User: What is the target here, and what are the starting sequences?

Advisor: The target is an OmpR/PhoB-type domain from a Ktedonobacteraceae bacterium, a family best known as DNA-binding domains of bacterial response regulators. The binder is a minibinder of 92 residues.

Target sequence: MSQQFKYFQLHPLLAETTHLILNYDQGILSLVVGEEILEQQLLSPSEMYVIDALLKNYPEYCPYEAVLAAMTGKSIDACREKVLWGLEEGTVDVVMRPVRNLLGRCRLKLRPFGIEIKSLVHMGYLLVPLKRKSGARVNFSTLERVEKK
Starting binder: RLSRRLRRALYELMRKAVRVLQRAAFYPPPGDFGGVSFGDVAEIRKELREKMRELARKTKSSDEDRELAKKFIERMMEAFDELVREYLDLIS

Co-folded model of the target and the binder:
């Protein structure tokens, strides 16, 4: 109770034996496979709150109002009203502009875990597997190309 | 000015439609990996538009309010269509 950890099993984003541990007290996000820590990233408070919102919503997308609430500390209802006003006026991009730099930093912090933040235009953000430049997935070329028919 | 209650209700319909689309893409039924068929998308879109229009019709309002709701629905559907195109580009 005095120190808070959250465990995130993000199947199928991560393999079944893989999970993330977020240490809220220290702002440390850790990738764990079995019992071994394979990767860690130190998060600023703002990065931690936004990444927490993204992780909590997975496998669903994280709506804009949740990201705004995480960044500003304002209520989700107040942030939702801003988003709805933006949708009505066609200015959602203006409403979301203040999160741009913070979200960019969050993207950089998640890349070592093989996670990318995909923008769902007009609606929010979704965590997806990080793809290579060629679009190929990790670990496909060396293991096995054997076909049995 | 579109009523707050109607605006939130229309937004919730949109959010539900997006969740259905997203779940089908990432949590398909057994034996159906990662796919949302073009027919499934069209059905979701059709139902979303019909539900939004029905909800707006059920709301008693002035001619001005009905026109604002119509514009809001069209903007929501444009947003949905843009999002769907992004998904289809990712598949192709």
């Amino acid at each position: 109770m005095s120190q808070q950890f959250k465990y995130f099993q993000l199947h199928p984003l991560l393999a079944e034996t893989t999970h993330l541990i977020l240490n809220y007290d220290q702002g440390i996000l850790s990738l764990v496979v079995g019992e071994e820590i394979l990767e860690q990233q130190l998060l600023s408070p703002s990065e931690m709150y936004v990444i927490d919102a993204l992780l909590k919503n997975y496998p669903e997308y994280c709506p804009y109002e949740a990201v705004l609430a995480a960044m500003t500390g304002k209520s989700i209802d107040a942030c939702r009203e801003k988003v709805l006003w933006g949708l009505e006026e066609g200015t959602v991009d203006v409403v979301m502009r203040p999160v741009r730099n913070l979200l960019g930093r969050c993207r950089l912090k998640l890349r070592p875990f093989g996670i990318e933040i995909k923008s769902l235009v007009h609606m929010g953000y979704l965590l997806v597997p990080l793809k290579r430049k060629s679009g190929a997935r990790v670990n496909f070329s060396t293991l096995e190309r054997v076909e049995k028919k | 000015r579109l009523s707050r209650r109607l605006r939130r209700a229309l937004y919730e319909l949109m959010r539900k439609a997006v969740r259905v689309l997203q779940r089908a893409a990432f949590y398909p039924p057994p034996g159906d990996f990662g796919g949302v068929s073009f027919g499934d998308v069209a059905e979701i879109r059709k139902e979303l538009r019909e539900k939004m229009r029905e909800l707006a019709r059920k709301t008693k309002s002035s001619d001005e309010d009905r026109e604002l709701a119509k514009k809001f629905i069209e903007r929501m559907m444009e947003a949905f269509d843009e999002l769907v195109r992004e998904y289809l580009d990712l598949i192709s």

User: Where does the binder sit?

Advisor: Its helices 1 and 3 lie against one face of the target. That face has an acidic helix, with Glu81, Glu88 and Glu89 beside Leu84 and Leu87. Next to it are strands offering Leu120, Met123, Leu126 and Val128, and a loop holding Pro59, Glu60 and Tyr61. In the starting model, binder arginines meet the glutamates while nonpolar side chains cover the greasy strip. All of this, structures and effects alike, comes from a structural model: the predictions are plausible, but no experiment has checked them.

User: The first candidate is R7H + Y11F, both in helix 1. In the binder, Arg7 forms salt bridges with target Glu81 and Glu88 and packs on Leu84. Tyr11 hydrogen-bonds to Glu65 and packs on Arg80, Leu84, Leu87 and Met123. What does the pair do to affinity for the target?

Advisor: It is predicted to reduce it, by a large margin, so the starting design remains the current lead. His7 only packs on Glu88, and Phe11 keeps Leu84, Leu87 and Met123 but loses Glu65. The likely reason is lost polar pairing: histidine is a weaker positive partner than arginine, and phenylalanine has no hydroxyl. The two mutations come together, so their shares can't be separated.

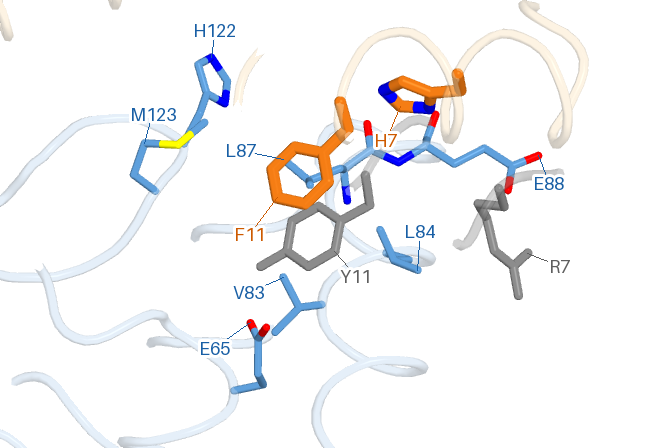
R7H and Y11F, with the old side chains in gray, the new ones in orange and target residues including Glu65, Leu84, Leu87, Glu88 and Met123 in blue. The close-ups each come from a single predicted structure, whose polar contacts are dashed; the description keeps to bonds found in a majority of the models.

User: Next is M14E + R75H. Met14, in helix 1, packs on target Met123. Arg75, in helix 3, hydrogen-bonds to the backbone of Glu88 and packs on Glu88 and Glu89. Will the target be bound less tightly?

Advisor: Yes, much less tightly, according to the prediction, and the lead stays as it was. Glu14 still lies against Met123, while His75 is left with only a marginal approach to Leu87. A plausible reading is that a charged group suits a nonpolar neighbour poorly and that the shorter histidine gives up arginine's hold on Glu88. Again, the pair hides which change matters more.

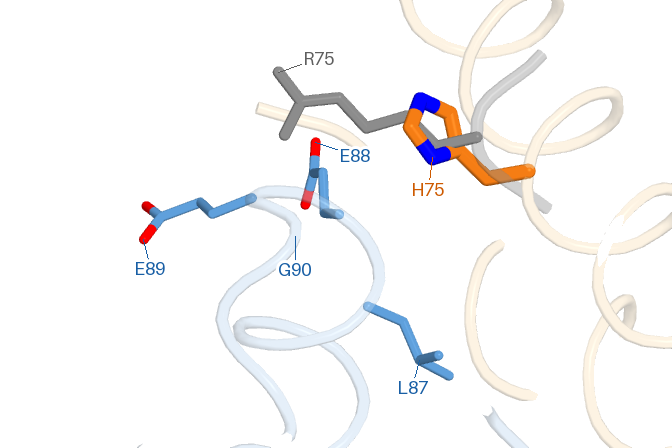
R75H, shown with target residues Leu87, Glu88, Glu89 and Gly90.

User: Now Y11I + A79G. Tyr11 has the contacts already described, including the hydrogen bond to Glu65. Ala79, in helix 3, packs on target His122. Predict the outcome for complex formation.

Advisor: Complex formation is predicted to be disfavoured, and the lead is unchanged. Ile11 keeps only Leu87, Gly79 makes just marginal approaches to Val121 and Met123, and the whole binder shifts. Isoleucine has neither the ring nor the hydroxyl of tyrosine, which probably contributes, though the glycine may also have a part.

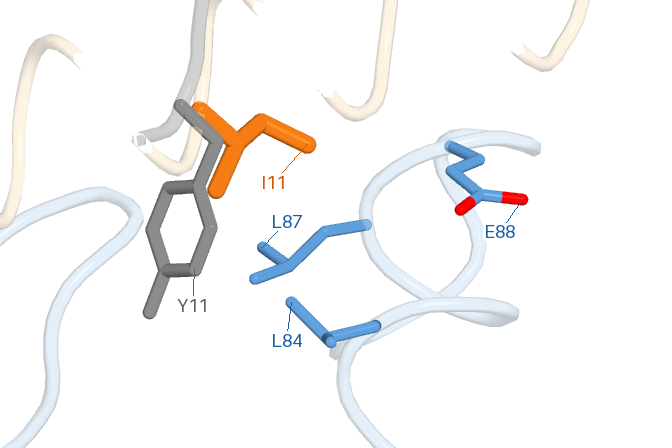
Y11I, with the old binder laid onto the new pose, near target residues Leu84, Leu87 and Glu88.

User: What about Q22I + I91L? Gln22, in helix 1, hydrogen-bonds to the backbone of target Pro59 and Tyr61 and packs on Glu60 and Leu126. Ile91, near the end of helix 3, has no steady target contact. What happens to affinity?

Advisor: The prediction is that it rises, so both mutations are carried forward in a new lead. Ile22 packs on Leu120 and Leu126, and Leu91 reaches Ala136, within a shifted pose. Nonpolar packing at position 22 may outweigh the lost hydrogen bonds, but the gain belongs to the pair, since neither change is tested alone.

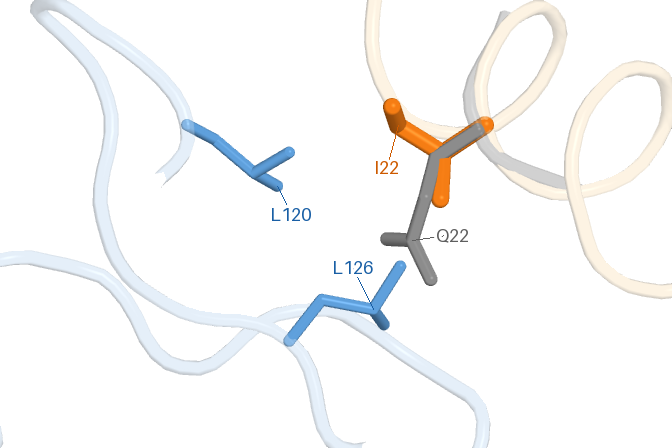
Q22I, with the old binder laid onto the new pose, near target residues Leu120 and Leu126.

User: On that lead, take R1H + Y27D. Arg1, in the loop at the start of the chain, has no steady target contact. Tyr27, in the loop after helix 1, packs on target Pro12. Is the target bound less tightly?

Advisor: No, about equally tightly in the model, and the lead is kept. His1 now packs on Trp85, while Asp27 touches nothing steadily. One contact arrives as another leaves, which could balance out, but the pair can't prove it.

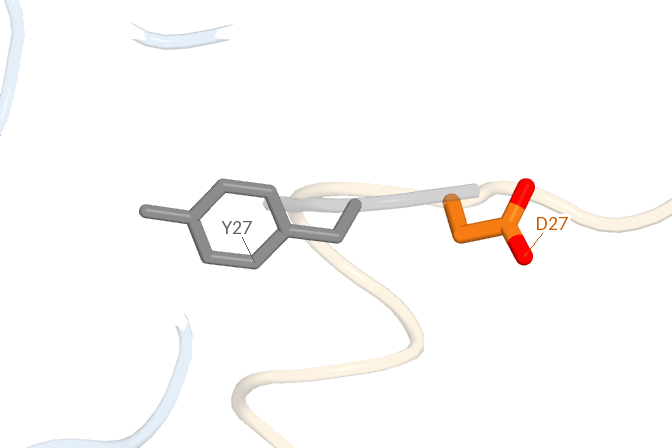
Y27D, with the old binder laid onto the new pose; no target residue is close enough to be drawn.

User: The next candidate is G34K. Gly34 is in a loop, with no steady target contact. Predict its effect on complex formation.

Advisor: It is predicted to leave complex formation essentially unaffected, so the lead stands. Lys34 also finds no steady partner. The pose shifts a little, but an added charge that meets nothing on the target has little obvious way to help.

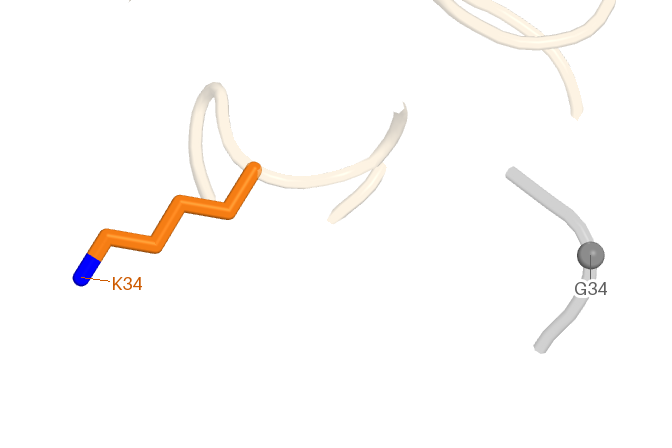
G34K, with the old binder laid onto the new pose; no target residue is close enough to be drawn.

User: And D40N? Asp40, in helix 2, only just comes near target Arg145. What does the mutation do to affinity?

Advisor: By prediction it leaves affinity about the same, and the lead doesn't change. Asn40 has no steady target contact. Removing the negative charge probably costs little because Asp40 was barely engaged with Arg145 to begin with.

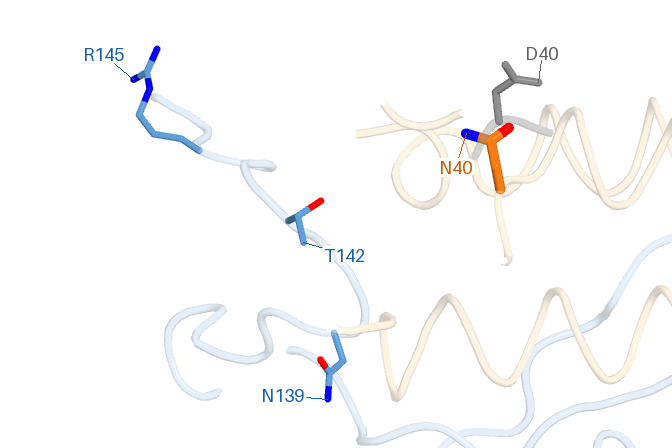
D40N, near target residues Asn139, Thr142 and Arg145.

User: Now R1H returns, this time with V18L. Arg1 still has no steady contact in the lead. Val18, in helix 1, packs on target Tyr61 and Met123. Will binding be weaker?

Advisor: No, it is predicted to be tighter, and R1H + V18L joins the lead. His1 packs on Trp85 and hydrogen-bonds to Glu88, while Leu18 packs on the same Tyr61 and Met123 as valine did. An aromatic, polar histidine suits that tryptophan and glutamate, and leucine offers a larger nonpolar surface. How the gain divides between them is unresolved.

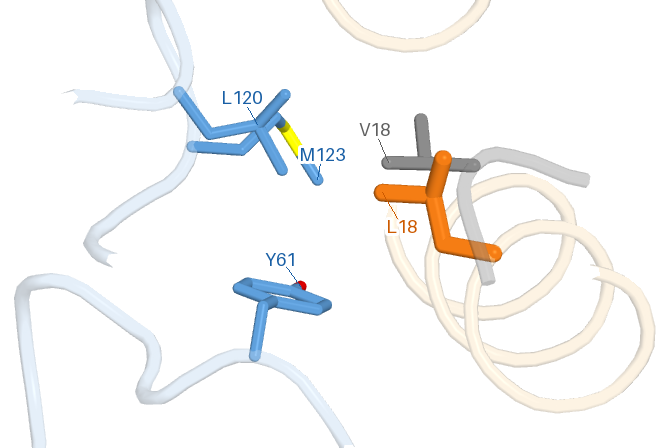
V18L, near target residues Tyr61, Leu120 and Met123.

User: Next, F72M. Phe72, in helix 3, packs on target Leu84, Leu87 and Glu88. Predict the outcome for the complex.

Advisor: Complex formation is predicted to be about as favourable as before, so Phe72 stays in the lead. Met72 still packs on Leu87 and Glu88 but loses Leu84. Both side chains are large and nonpolar, which may be why the swap is tolerated.

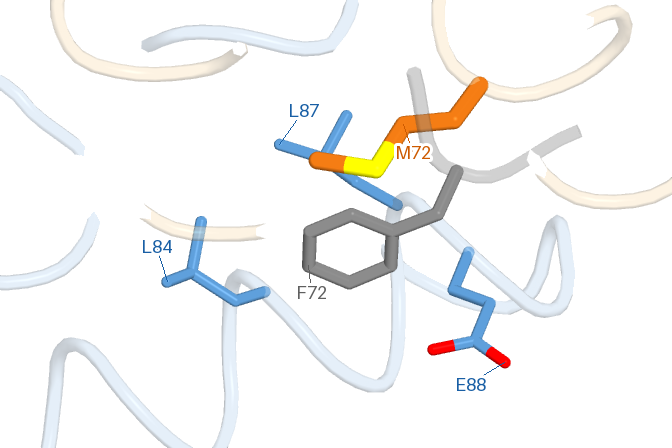
F72M, near target residues Leu84, Leu87 and Glu88.

User: Then L83F + E86S, both in helix 3. Leu83 sits at the margin of target Leu120 and Leu126, and Glu86 packs on Lys118. What does the pair do to affinity?

Advisor: It is predicted to lower it, and the lead is retained. Phe83 packs on Leu120, and Ser86 still touches Lys118. Those local contacts don't explain the loss. Elsewhere His1 gives up its hydrogen bond to Glu88, but whether that is the cause is unclear, as is which mutation does the harm.

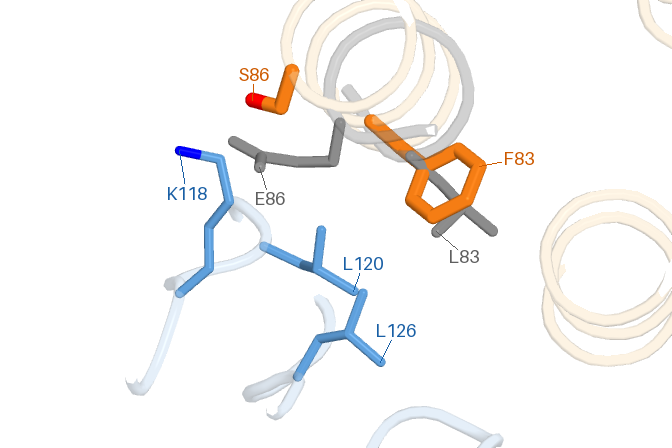
L83F and E86S, near target residues Lys118, Leu120 and Leu126.

User: Position 86 again, now alone: E86I. Glu86 packs on target Lys118. Is the target held less tightly with isoleucine there?

Advisor: No, more tightly, according to the model, and E86I enters the lead. Ile86 also packs on Lys118. This is a single mutation, so the predicted gain is its own. Isoleucine perhaps does better by setting a nonpolar surface against the carbon chain of the lysine, even though an acid might seem the natural partner for that charge.

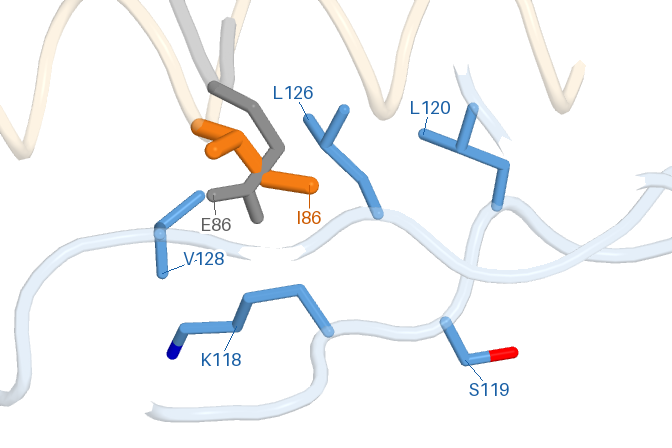
E86I, near target residues Lys118, Ser119, Leu120, Leu126 and Val128.

User: Now R7K. In the current lead, Arg7 packs on target Leu84 and Trp85 and forms a salt bridge with Glu88. How does complex formation fare?

Advisor: It is predicted to be practically unaffected, and the lead keeps Arg7. Lys7 packs on Leu84 and Glu88 and preserves the salt bridge. Retaining the positive charge is the likely reason the change is tolerated, even though His1 loses its contacts with Trp85 and Glu88.

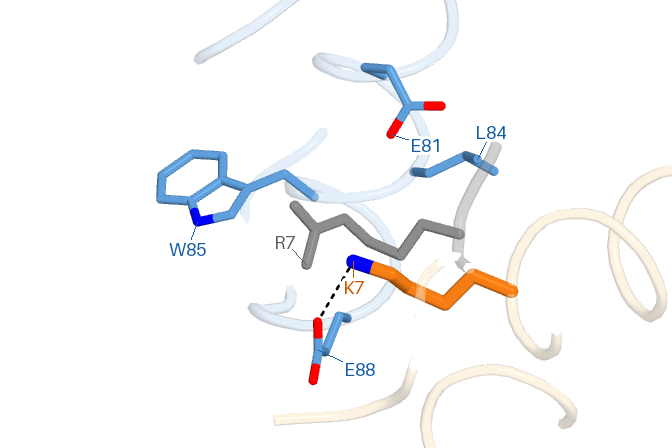
R7K, near target residues Glu81, Leu84, Trp85 and Glu88.

User: And P30I? Pro30 is in the loop after helix 1, without a steady target contact. What is its effect on affinity?

Advisor: Affinity is predicted to stay about where it was, so the lead is unaltered. Ile30 doesn't reach the target either, which fits the lack of effect.

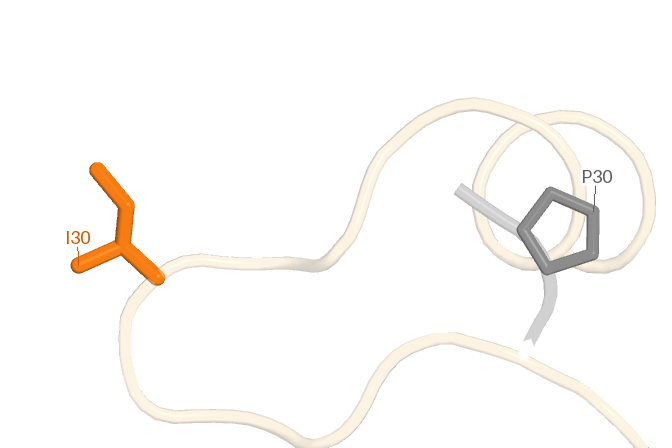
P30I, with the old binder laid onto the new pose; no target residue is close enough to be drawn.

User: Put R7K together with G34K. Arg7 holds Glu88 as before, and Gly34 touches nothing. Does the combination bind less tightly?

Advisor: No, about equally tightly, as far as the model can tell, and the lead remains. Lys7 again keeps its salt bridge with Glu88, and Lys34 again has no steady contact. One position retains its charge and the other lies away from the interface, consistent with a neutral result.

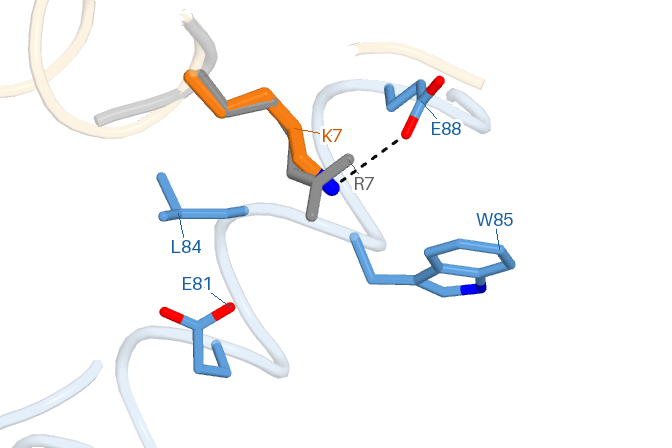
R7K from the R7K + G34K candidate, near target residues Glu81, Leu84, Trp85 and Glu88.

User: Next is D32G, in the same loop region. Asp32 has no steady target contact. Predict what it does to the complex.

Advisor: The prediction is no real change in complex formation, and the lead keeps Asp32. Gly32 makes no steady contact. Tyr27 gains a hydrogen bond to target Tyr58, but this brings no clear predicted benefit.

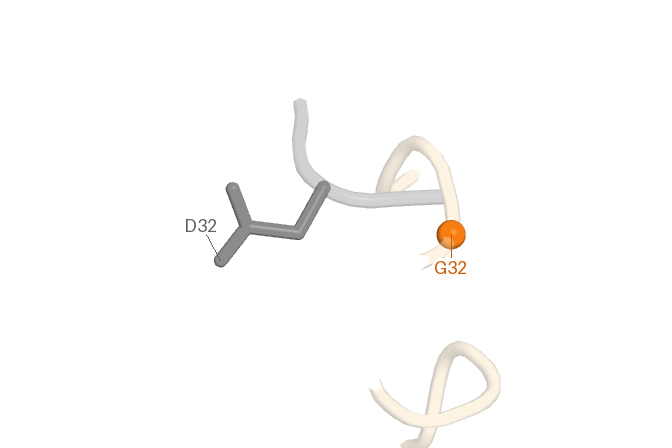
D32G, with the old binder laid onto the new pose; no target residue is close enough to be drawn.

User: Finally for this lead, P30I + M76F. Pro30 is still free of the target, while Met76, in helix 3, packs on Leu87 and Met123. What happens to affinity?

Advisor: It is predicted to fall sharply, so the lead is kept. Phe76 still packs on Leu87 and Met123, but Phe72 loses Leu84, and Arg75 loses its packing on Leu87 and Gly90. P30I alone is predicted neutral, so M76F is the probable culprit. A rigid ring may fit less well here than flexible methionine.

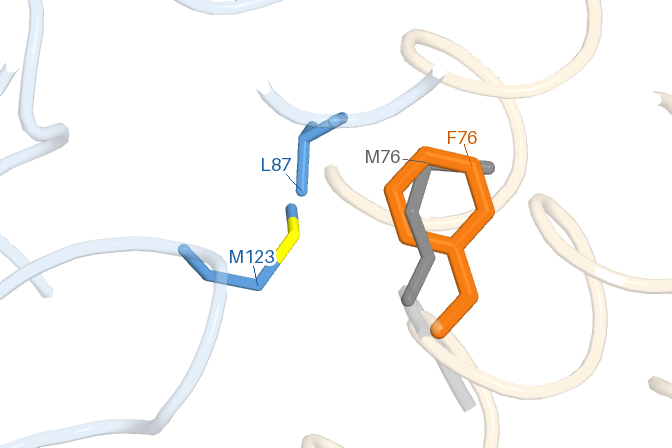
M76F, near target residues Leu87 and Met123.

User: Which design is best overall, then?

Advisor: The lead carrying Q22I, I91L, R1H, V18L and E86I, which is predicted to bind far better than the starting design.

Best design: HLSRRLRRALYELMRKALRVLIRAAFYPPPGDFGGVSFGDVAEIRKELREKMRELARKTKSSDEDRELAKKFIERMMEAFDELVRIYLDLLS

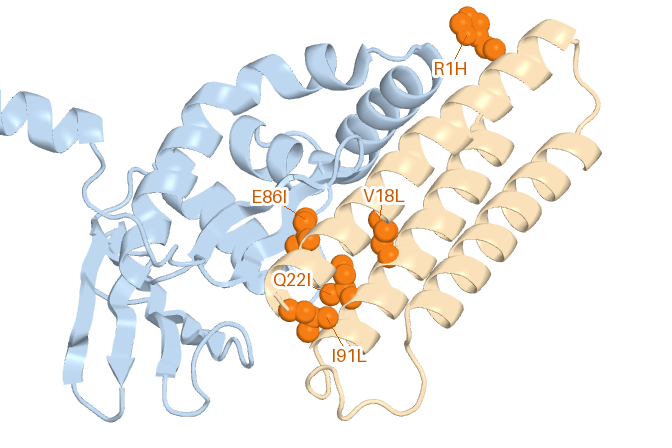
The whole final complex, with the target in pale blue, the binder in pale orange and the side chains that differ from the start as orange spheres.

User: What does this target want from a binder?

Advisor: The predictions favor a nonpolar core flanked by positive charge. Position 7 wants a long, positive side chain facing Glu88: arginine and lysine do equally well, while histidine appears only in a losing pair. Position 11 favors tyrosine, which combines packing on Leu84, Leu87 and Met123 with a hydrogen bond to Glu65; both replacements lose, though each has a companion mutation.

Along the greasy strip, isoleucine at 22 and leucine at 18 belong to winning pairs. Methionine at 14 and 76 looks worth keeping: acid at 14 falls in a losing pair, and phenylalanine at 76 is probably harmful. Position 72 accepts phenylalanine or methionine. Arginine at 75 reaches the Glu88 backbone, and its swap to histidine is part of a poor pair.

At the edges, isoleucine at 86 against Lys118 is the clearest single gain. Histidine at 1 can meet Trp85 and Glu88, but its own contribution is unproven. Changes at 30, 32, 34 and 40, away from firm contact, are predicted to do little. The main things to avoid are giving up the positive charge facing Glu88, putting acid against Met123, and assuming that a bigger ring always packs better.